# Designing a minibinder against a DUF4265 domain-containing protein

Our target was a DUF4265 domain-containing protein from Bacteroidota.

Target sequence: MPNDNLVKILFNFYSDILEEQTNETMWAEVIDGEKGLYKIDNIPFYVPRLASGDIVLAEYDEAQSMLTYLETIEYSGNSTIHIIIMDEELEMERLINLFEEMDCPSEGFNERYLALEIPANVDYIPVKRMLDQMEKDEVIGYAETCLSVNHQYKDFHLPL

Starting minibinder: MRIRPRVDEDGNRYIEVITDEDDPEFFELIVNFLRAKYGPDAQIEIVVYDAEDGEENEPGAKVYRFPVRN

Modelled complex:
């Protein structure tokens, strides 16, 4: 049953590639419509430093006739990873199922490009080890497009 | 698709992406991905081949260059 508390939010950004303003729309749950607070309900592909579950401030823009993003108010602690499938024999569904077994949901852009969410309560290290191995095997490439404070891997690899 | 490091005739490093999709929205994702991964100064070239011709570097391949804005 569709959630009748969902709205679309427009995120404007400048594309250096297209040399023009462009946008991404994202689904969001209304937290407090009078205060303009919305919780992002899908995984971003274009907008940097944003993750599903983030609470954003948005207001209606008359010129674009849409609720439009102003700023992020509260970070969810979730992280966003982007993945490109290199191995032509790897089906994206297999990869999606693998991450779901680790409690990490994902969304596909096309058959080769995937956005993965690492929930705030999931330990990123096992996921990162798997990503690193698949990348080493040239099965995928991956990028950590939004790493929350919850998912910083340890930086004390130095001898004690 | 393939993503591989290359060096041109002048010794300049770039990243070559080989794909059969000629889609600017996908190109933007790829460029953003590579710049998030390898740095904002990554030099990127996307080569689009015709799937009926098979491999990269086929005659008729389209080449899109995405230089770093200085």

All structures and binding effects here are computed predictions, and none has been tested by experiment.

## Trial 1: Glu25Lys/Leu29Val

We began in the binder's first helix, where Glu25 made a backbone hydrogen bond to target Tyr46 and Leu29 nestled against target Phe45, Tyr46, Phe109 and Tyr113. Predicted affinity fell sharply, leaving no reliable binding pose. Valine may have been too short for that aromatic pocket, though the charge reversal could also have mattered. The starting sequence remained the working design.

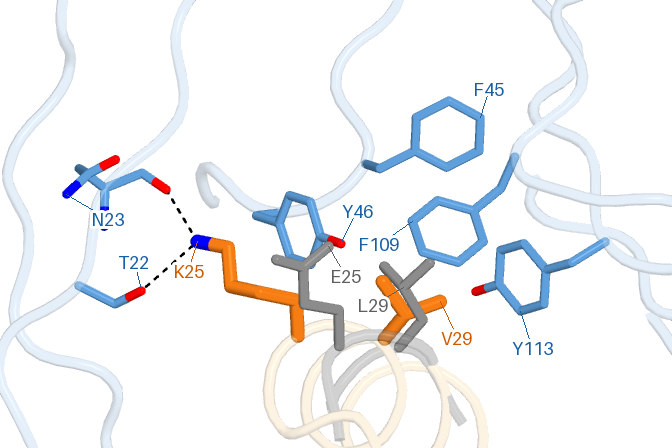
Leu29Val/Glu25Lys near target Phe45, Tyr46, Phe109 and Tyr113, with old side chains gray, new ones orange and target residues blue. Each close-up shows one of several predicted models, with close polar atoms joined by dashes; the text goes by what most predictions agree on, which may be fewer bonds.

## Trial 2: Gln43Arg/Tyr49Phe

These third-strand binder residues had no consistent contact with the target. Predicted affinity held about level. Their replacements also stayed clear, although binder Lys37 stopped packing against target Tyr142. Neither substitution was kept.

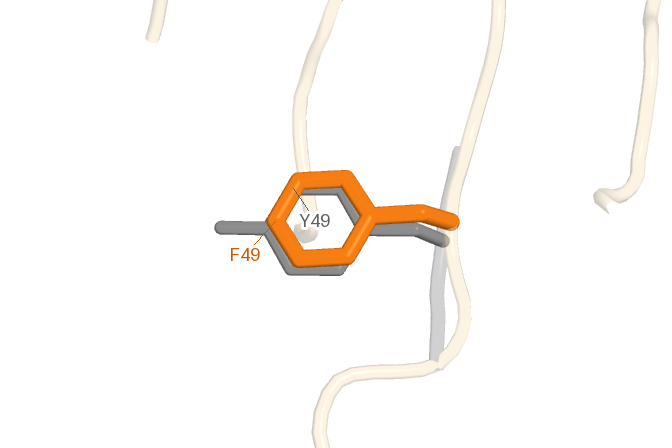
Tyr49Phe, with no target residue close enough to draw.

## Trial 3: Glu21Ile/Glu28Gln

Binder Glu21, in a loop, hydrogen-bonded to target Asn110 and formed a salt bridge with Arg112. On the helix, Glu28 hydrogen-bonded to target Ser15 and touched Ile17 and Tyr46.

The modelled interface improved, and this became the working design. Ile21 lay against target Glu111 and Arg112, while Gln28 kept the Ser15 bond and added hydrogen bonds to target Asp16, including its backbone. Trading a negative charge for a hydrogen-bond donor plausibly suited this acidic loop, though either substitution could have driven the gain.

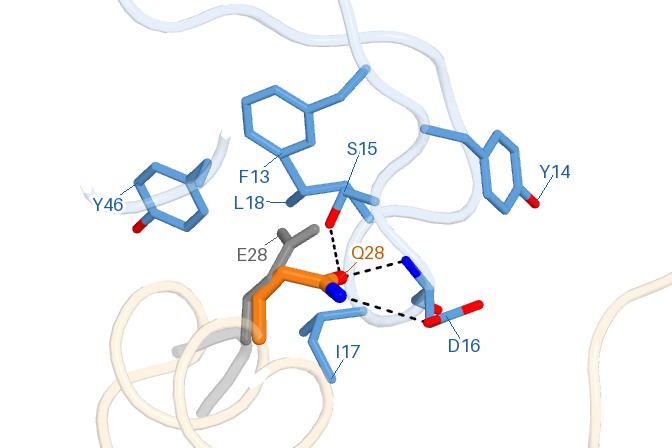
Glu28Gln beside target Ser15, Asp16, Ile17 and Tyr46.

## Trial 4: Asp41Asn/Asn57Asp

Neither of these binder loop residues engaged the target steadily. The modelled interface was essentially unchanged. The new side chains made no lasting contacts either, and the working design stood.

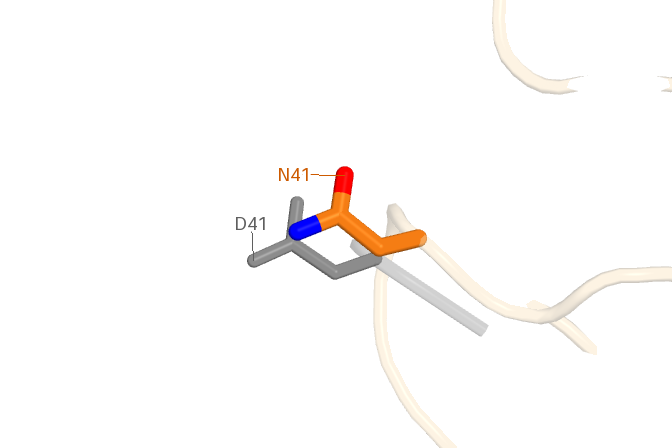
Asp41Asn, with no target residue within drawing range.

## Trial 5: Leu29Phe/Arg69Glu

Binder Leu29 occupied the aromatic pocket, while Arg69, near the chain's end, rested on target Tyr14 and paired with Asp16. Predicted affinity dropped steeply, and we discarded the pair. Phe29 reached the same pocket residues, but neighboring Phe26 lost target Asn110 and Tyr113, and Glu69 lost its hold. The ring may have crowded the pocket, and Asp16 may have repelled the glutamate.

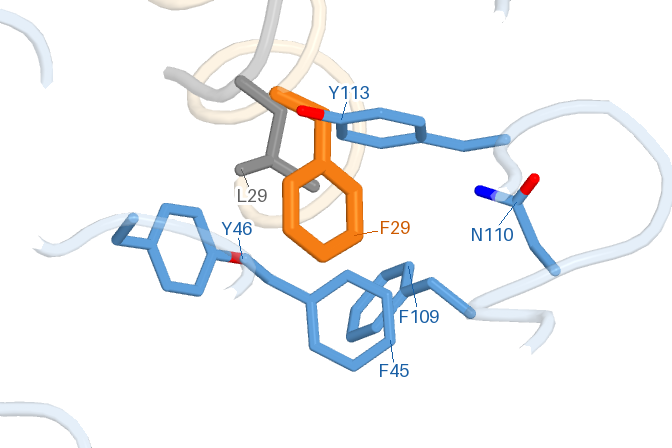
Leu29Phe among target Phe45, Tyr46, Phe109 and Tyr113.

## Trial 6: Val31Tyr/Phe33Arg

On the binder helix, Val31 only grazed target Asp16, whereas Phe33 lay across target His82, Ile84, Tyr113, Gly141, Tyr142 and Ala143. The modelled interface deteriorated severely, with no credible pose, so neither was retained. Putting a charge on that largely nonpolar surface was the likelier culprit.

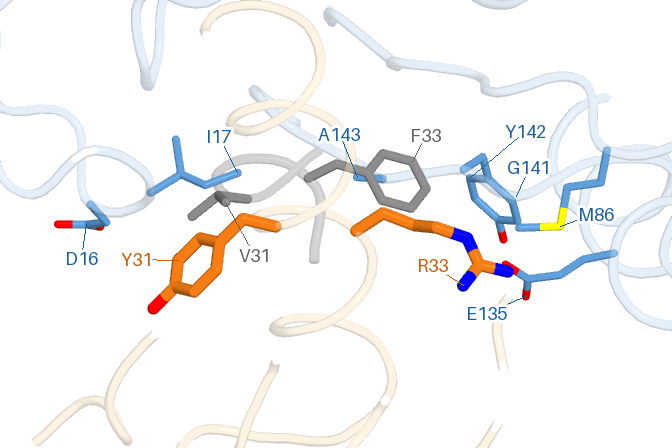
Phe33Arg/Val31Tyr with target Asp16, Ile17, Gly141, Tyr142 and Ala143.

## Trial 7: Leu29Trp/Lys37Leu

Binder Leu29 sat in its pocket, and Lys37, farther along the helix, formed a salt bridge with target Glu135 and a hydrogen bond to the Tyr142 backbone. Predicted affinity plunged, no dependable pose emerged, and both were dropped. Tryptophan was probably too bulky, and a leucine side chain could make neither of lysine's bonds.

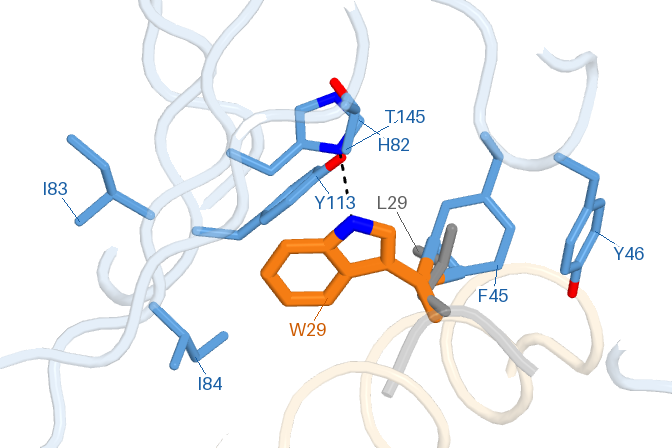
Leu29Trp near target Phe45, Tyr46, His82 and Tyr113.

## Trial 8: Ile3Gln/Asp23Gly

Ile3, on the binder's first strand, leaned on target Met86, and loop residue Asp23 brushed target Phe109. Predicted affinity fell, so we kept the working design. Gln3 still reached Met86, but Gly23 made no steady contact and binder Gln28 lost a hydrogen bond to target Asp16. Glutamine may have suited methionine less well, or glycine may have loosened the loop.

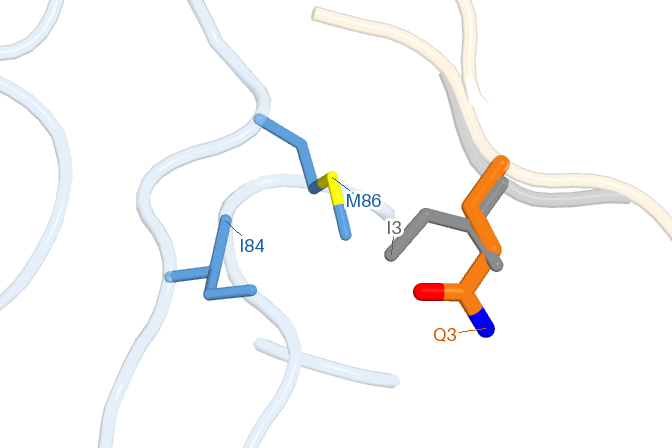
Ile3Gln beside target Ile84 and Met86.

## Trial 9: Phe26Glu/Phe33Trp

Both phenylalanines were on the binder helix, Phe26 against target Phe109, Asn110 and Tyr113, and Phe33 on its broad patch. The modelled interface deteriorated markedly, and the pair was set aside. Glu26 merely skimmed target Asn110 and Arg112. Trp33 gained target Met86 and a bond to the Tyr142 backbone, but lost His82 and Tyr113. Together, the substitutions seemed to undo the aromatic packing around Tyr113.

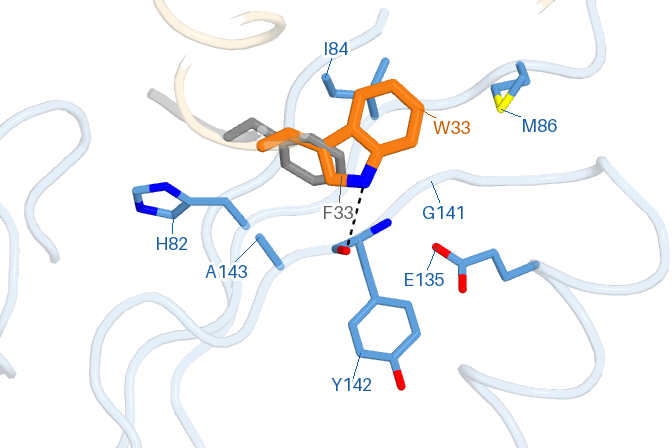
Phe33Trp with target His82, Ile84, Met86 and Tyr142.

## Trial 10: Ile21Lys/Val31Lys

Binder Ile21 rested on target Glu111 and Arg112, while Val31 scarcely reached target Asp16. Predicted affinity declined, and neither lysine was kept. Lys21 formed a salt bridge with Glu111, and Lys31 with Asp16, but binder Gln28 lost a bond to Asp16 and binder Arg69 left target Tyr14. Salt bridges at an interface's edge compete with water and may not have repaid those losses.

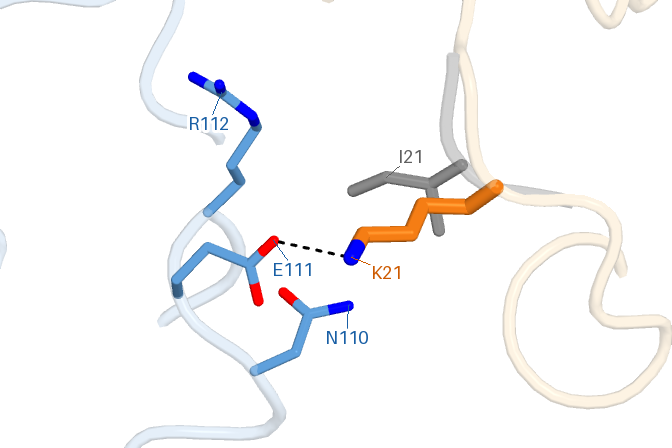
Ile21Lys near target Asn110, Glu111 and Arg112.

## Trial 11: Gln28Leu/Arg35Gln

On the binder helix, Gln28 hydrogen-bonded to target Ser15 and Asp16, and Arg35 lightly touched Asp16. The modelled interface deteriorated, leaving the working design in place. Leu28 packed against target Ile17 and Tyr46, while Gln35 made no lasting contact. Nonpolar packing apparently could not replace the hydrogen bonds, though removing a positive charge near Asp16 may also have hurt.

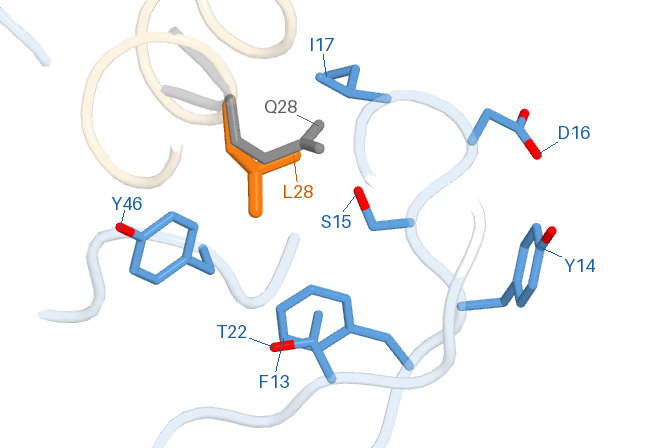
Gln28Leu beside target Ser15, Asp16, Ile17 and Tyr46.

## Trial 12: Leu29His/Arg69Phe

We returned to binder Leu29 in the pocket and Arg69 against target Tyr14 and Asp16. Predicted affinity fell drastically, without a trustworthy pose, and both were rejected. Polar histidine probably fitted the hydrophobic pocket poorly, and phenylalanine could not supply arginine's salt bridge.

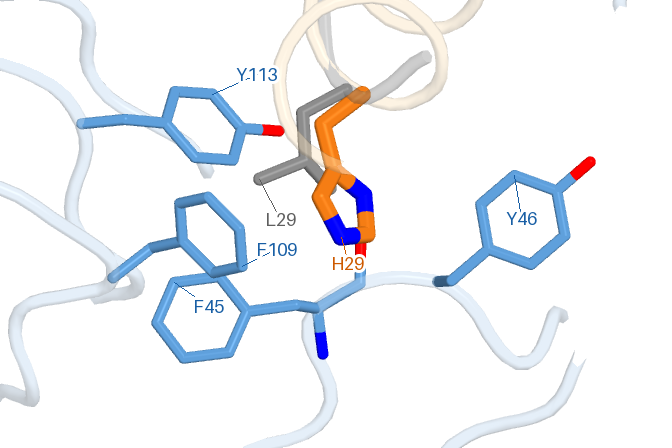
Leu29His near target Phe45, Tyr46, Phe109 and Tyr113.

## Trial 13: Phe26Leu/Ile30Leu

Binder Phe26 covered target Phe109, Asn110 and Tyr113, while Ile30, one helical turn away, just reached Tyr113. Predicted affinity went down, and we kept neither. Leu30 found target Ile84, but Leu26 held only Tyr113, and binder Met1 lost its contacts with target Ile84 and Glu88. Position 26 seemed to need the broader ring.

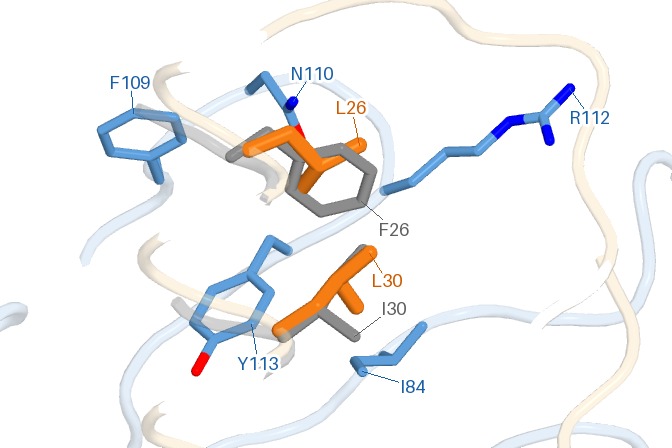
Phe26Leu/Ile30Leu with target Ile84, Phe109, Asn110 and Tyr113.

## Trial 14: Ile30Val/Phe66Leu

Binder Ile30 had only marginal contact with target Tyr113, and Phe66, on the fourth strand, lay against target Ile17. Predicted affinity rose, giving a new working design. Val30 packed against target Ile84, and Leu66 kept Ile17. Binder Pro24 and Val31 gained target Leu18 and Ile17, respectively, although binder Arg69 left target Tyr14. The smaller side chains may have let the helix settle more snugly.

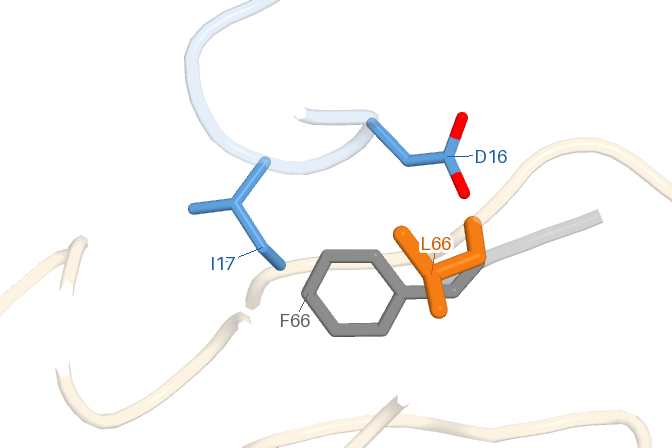
Phe66Leu beside target Asp16 and Ile17.

## Trial 15: Val31Tyr/Lys37Arg

Binder Val31 now touched target Ile17, while Lys37 bonded to target Glu135 and the Tyr142 backbone. The modelled interface deteriorated, and the pair was abandoned. Arg37 preserved both bonds and added target Ala143, whereas Tyr31 traded Ile17 for Asp16. That lost hydrophobic contact was a plausible cause. Still, a pose survived with Tyr31, pointing further to Phe33Arg as the main problem in trial 6.

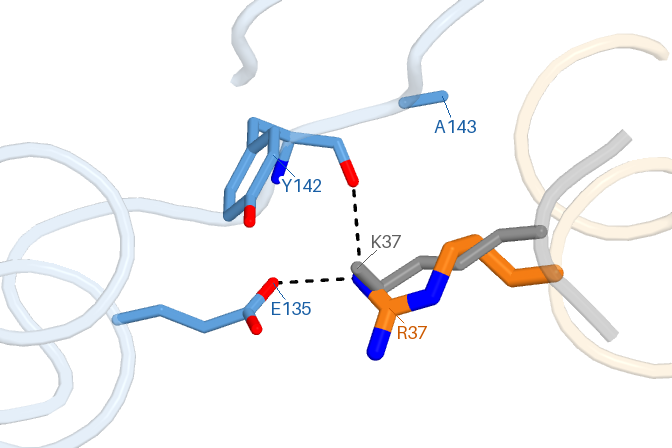
Lys37Arg with target Glu135, Tyr142 and Ala143.

## Trial 16: Phe27Leu/Leu34Ala

Within the binder helix, Phe27 contacted target Ile17, and Leu34 had no steady target partner. Predicted affinity rose, and both substitutions entered the working design. Leu27 retained Ile17, and Ala34 stayed clear. Binder Ile3 gained target Ile84, and binder Gln28 now also packed against target Asp16. Reduced bulk may have eased the fit, but the contacts did not reveal which substitution helped.

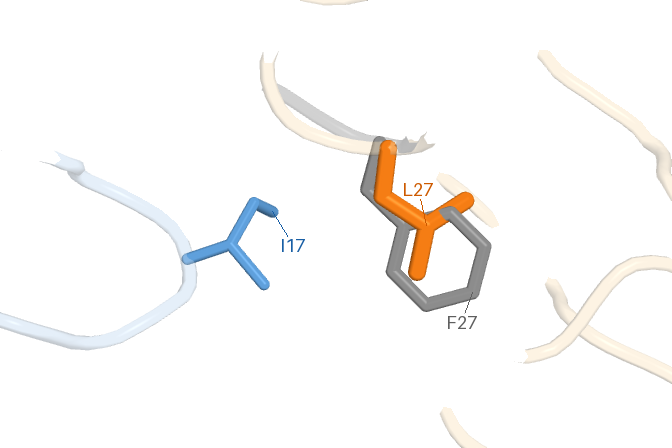
Phe27Leu beside target Ile17.

## Trial 17: Ile3Asp/Leu29Met

Binder Ile3 lay on target Ile84 and Met86, and Leu29 filled the aromatic pocket. The modelled interface deteriorated greatly, so neither was adopted. Met29 kept the pocket contacts, but Asp3 hardly reached Met86, and binder Phe26, Val30 and Phe33 each lost a target contact. A charge beside nonpolar residues probably hurt, and flexible methionine may have fitted less precisely than leucine.

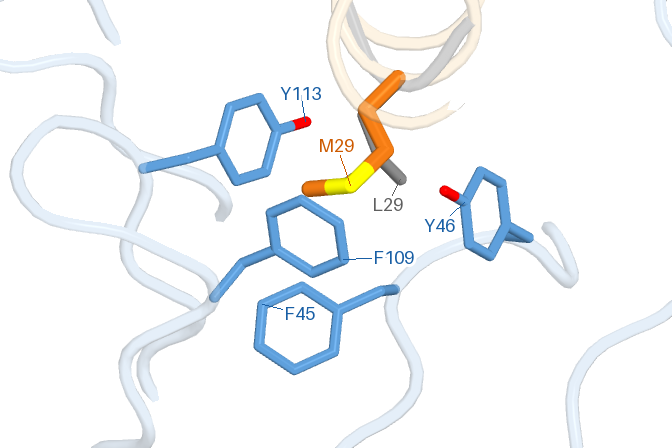
Leu29Met among target Phe45, Tyr46, Phe109 and Tyr113.

## What the predictions favor

The best design came from trial 16 and carried Glu21Ile/Phe27Leu/Glu28Gln/Ile30Val/Leu34Ala/Phe66Leu. Its interface was confidently modelled, and its predicted affinity was far above that of the start.

Final sequence: MRIRPRVDEDGNRYIEVITDIDDPEFLQLVVNFARAKYGPDAQIEIVVYDAEDGEENEPGAKVYRLPVRN

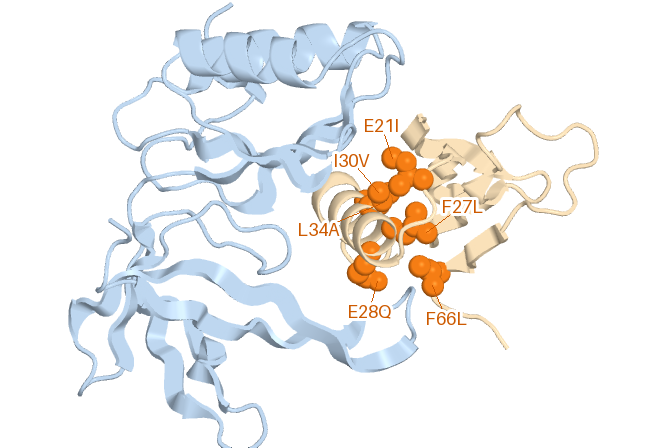
The final complex, with target pale blue, binder pale orange and side chains that differ from the start as orange spheres.

Because substitutions came in pairs, each position's preference remains an inference. The predictions favored a binder helix with Phe26 against target Phe109 and Tyr113, Leu29 in the aromatic pocket, and Phe33 across the surface from target His82 to Ala143. Every pair that replaced Leu29 or Phe33 fared far worse.

Around that core, they favored modest hydrophobic side chains: binder Ile3 and Val30 on target Ile84, Ile21 on target Arg112, and Leu27 and Val31 on target Ile17. The small Ala34 and Leu66 accompanied gains, with Leu66 finally resting on target Asp16. Polar groups suited specific partners: binder Gln28 with target Ser15 and Asp16, and binder Lys37 with target Glu135 and the Tyr142 backbone.

The models argued against charges on the nonpolar patches, extra bulk at binder positions 29, 31 and 33, and new salt bridges bought at the cost of existing packing and hydrogen bonds.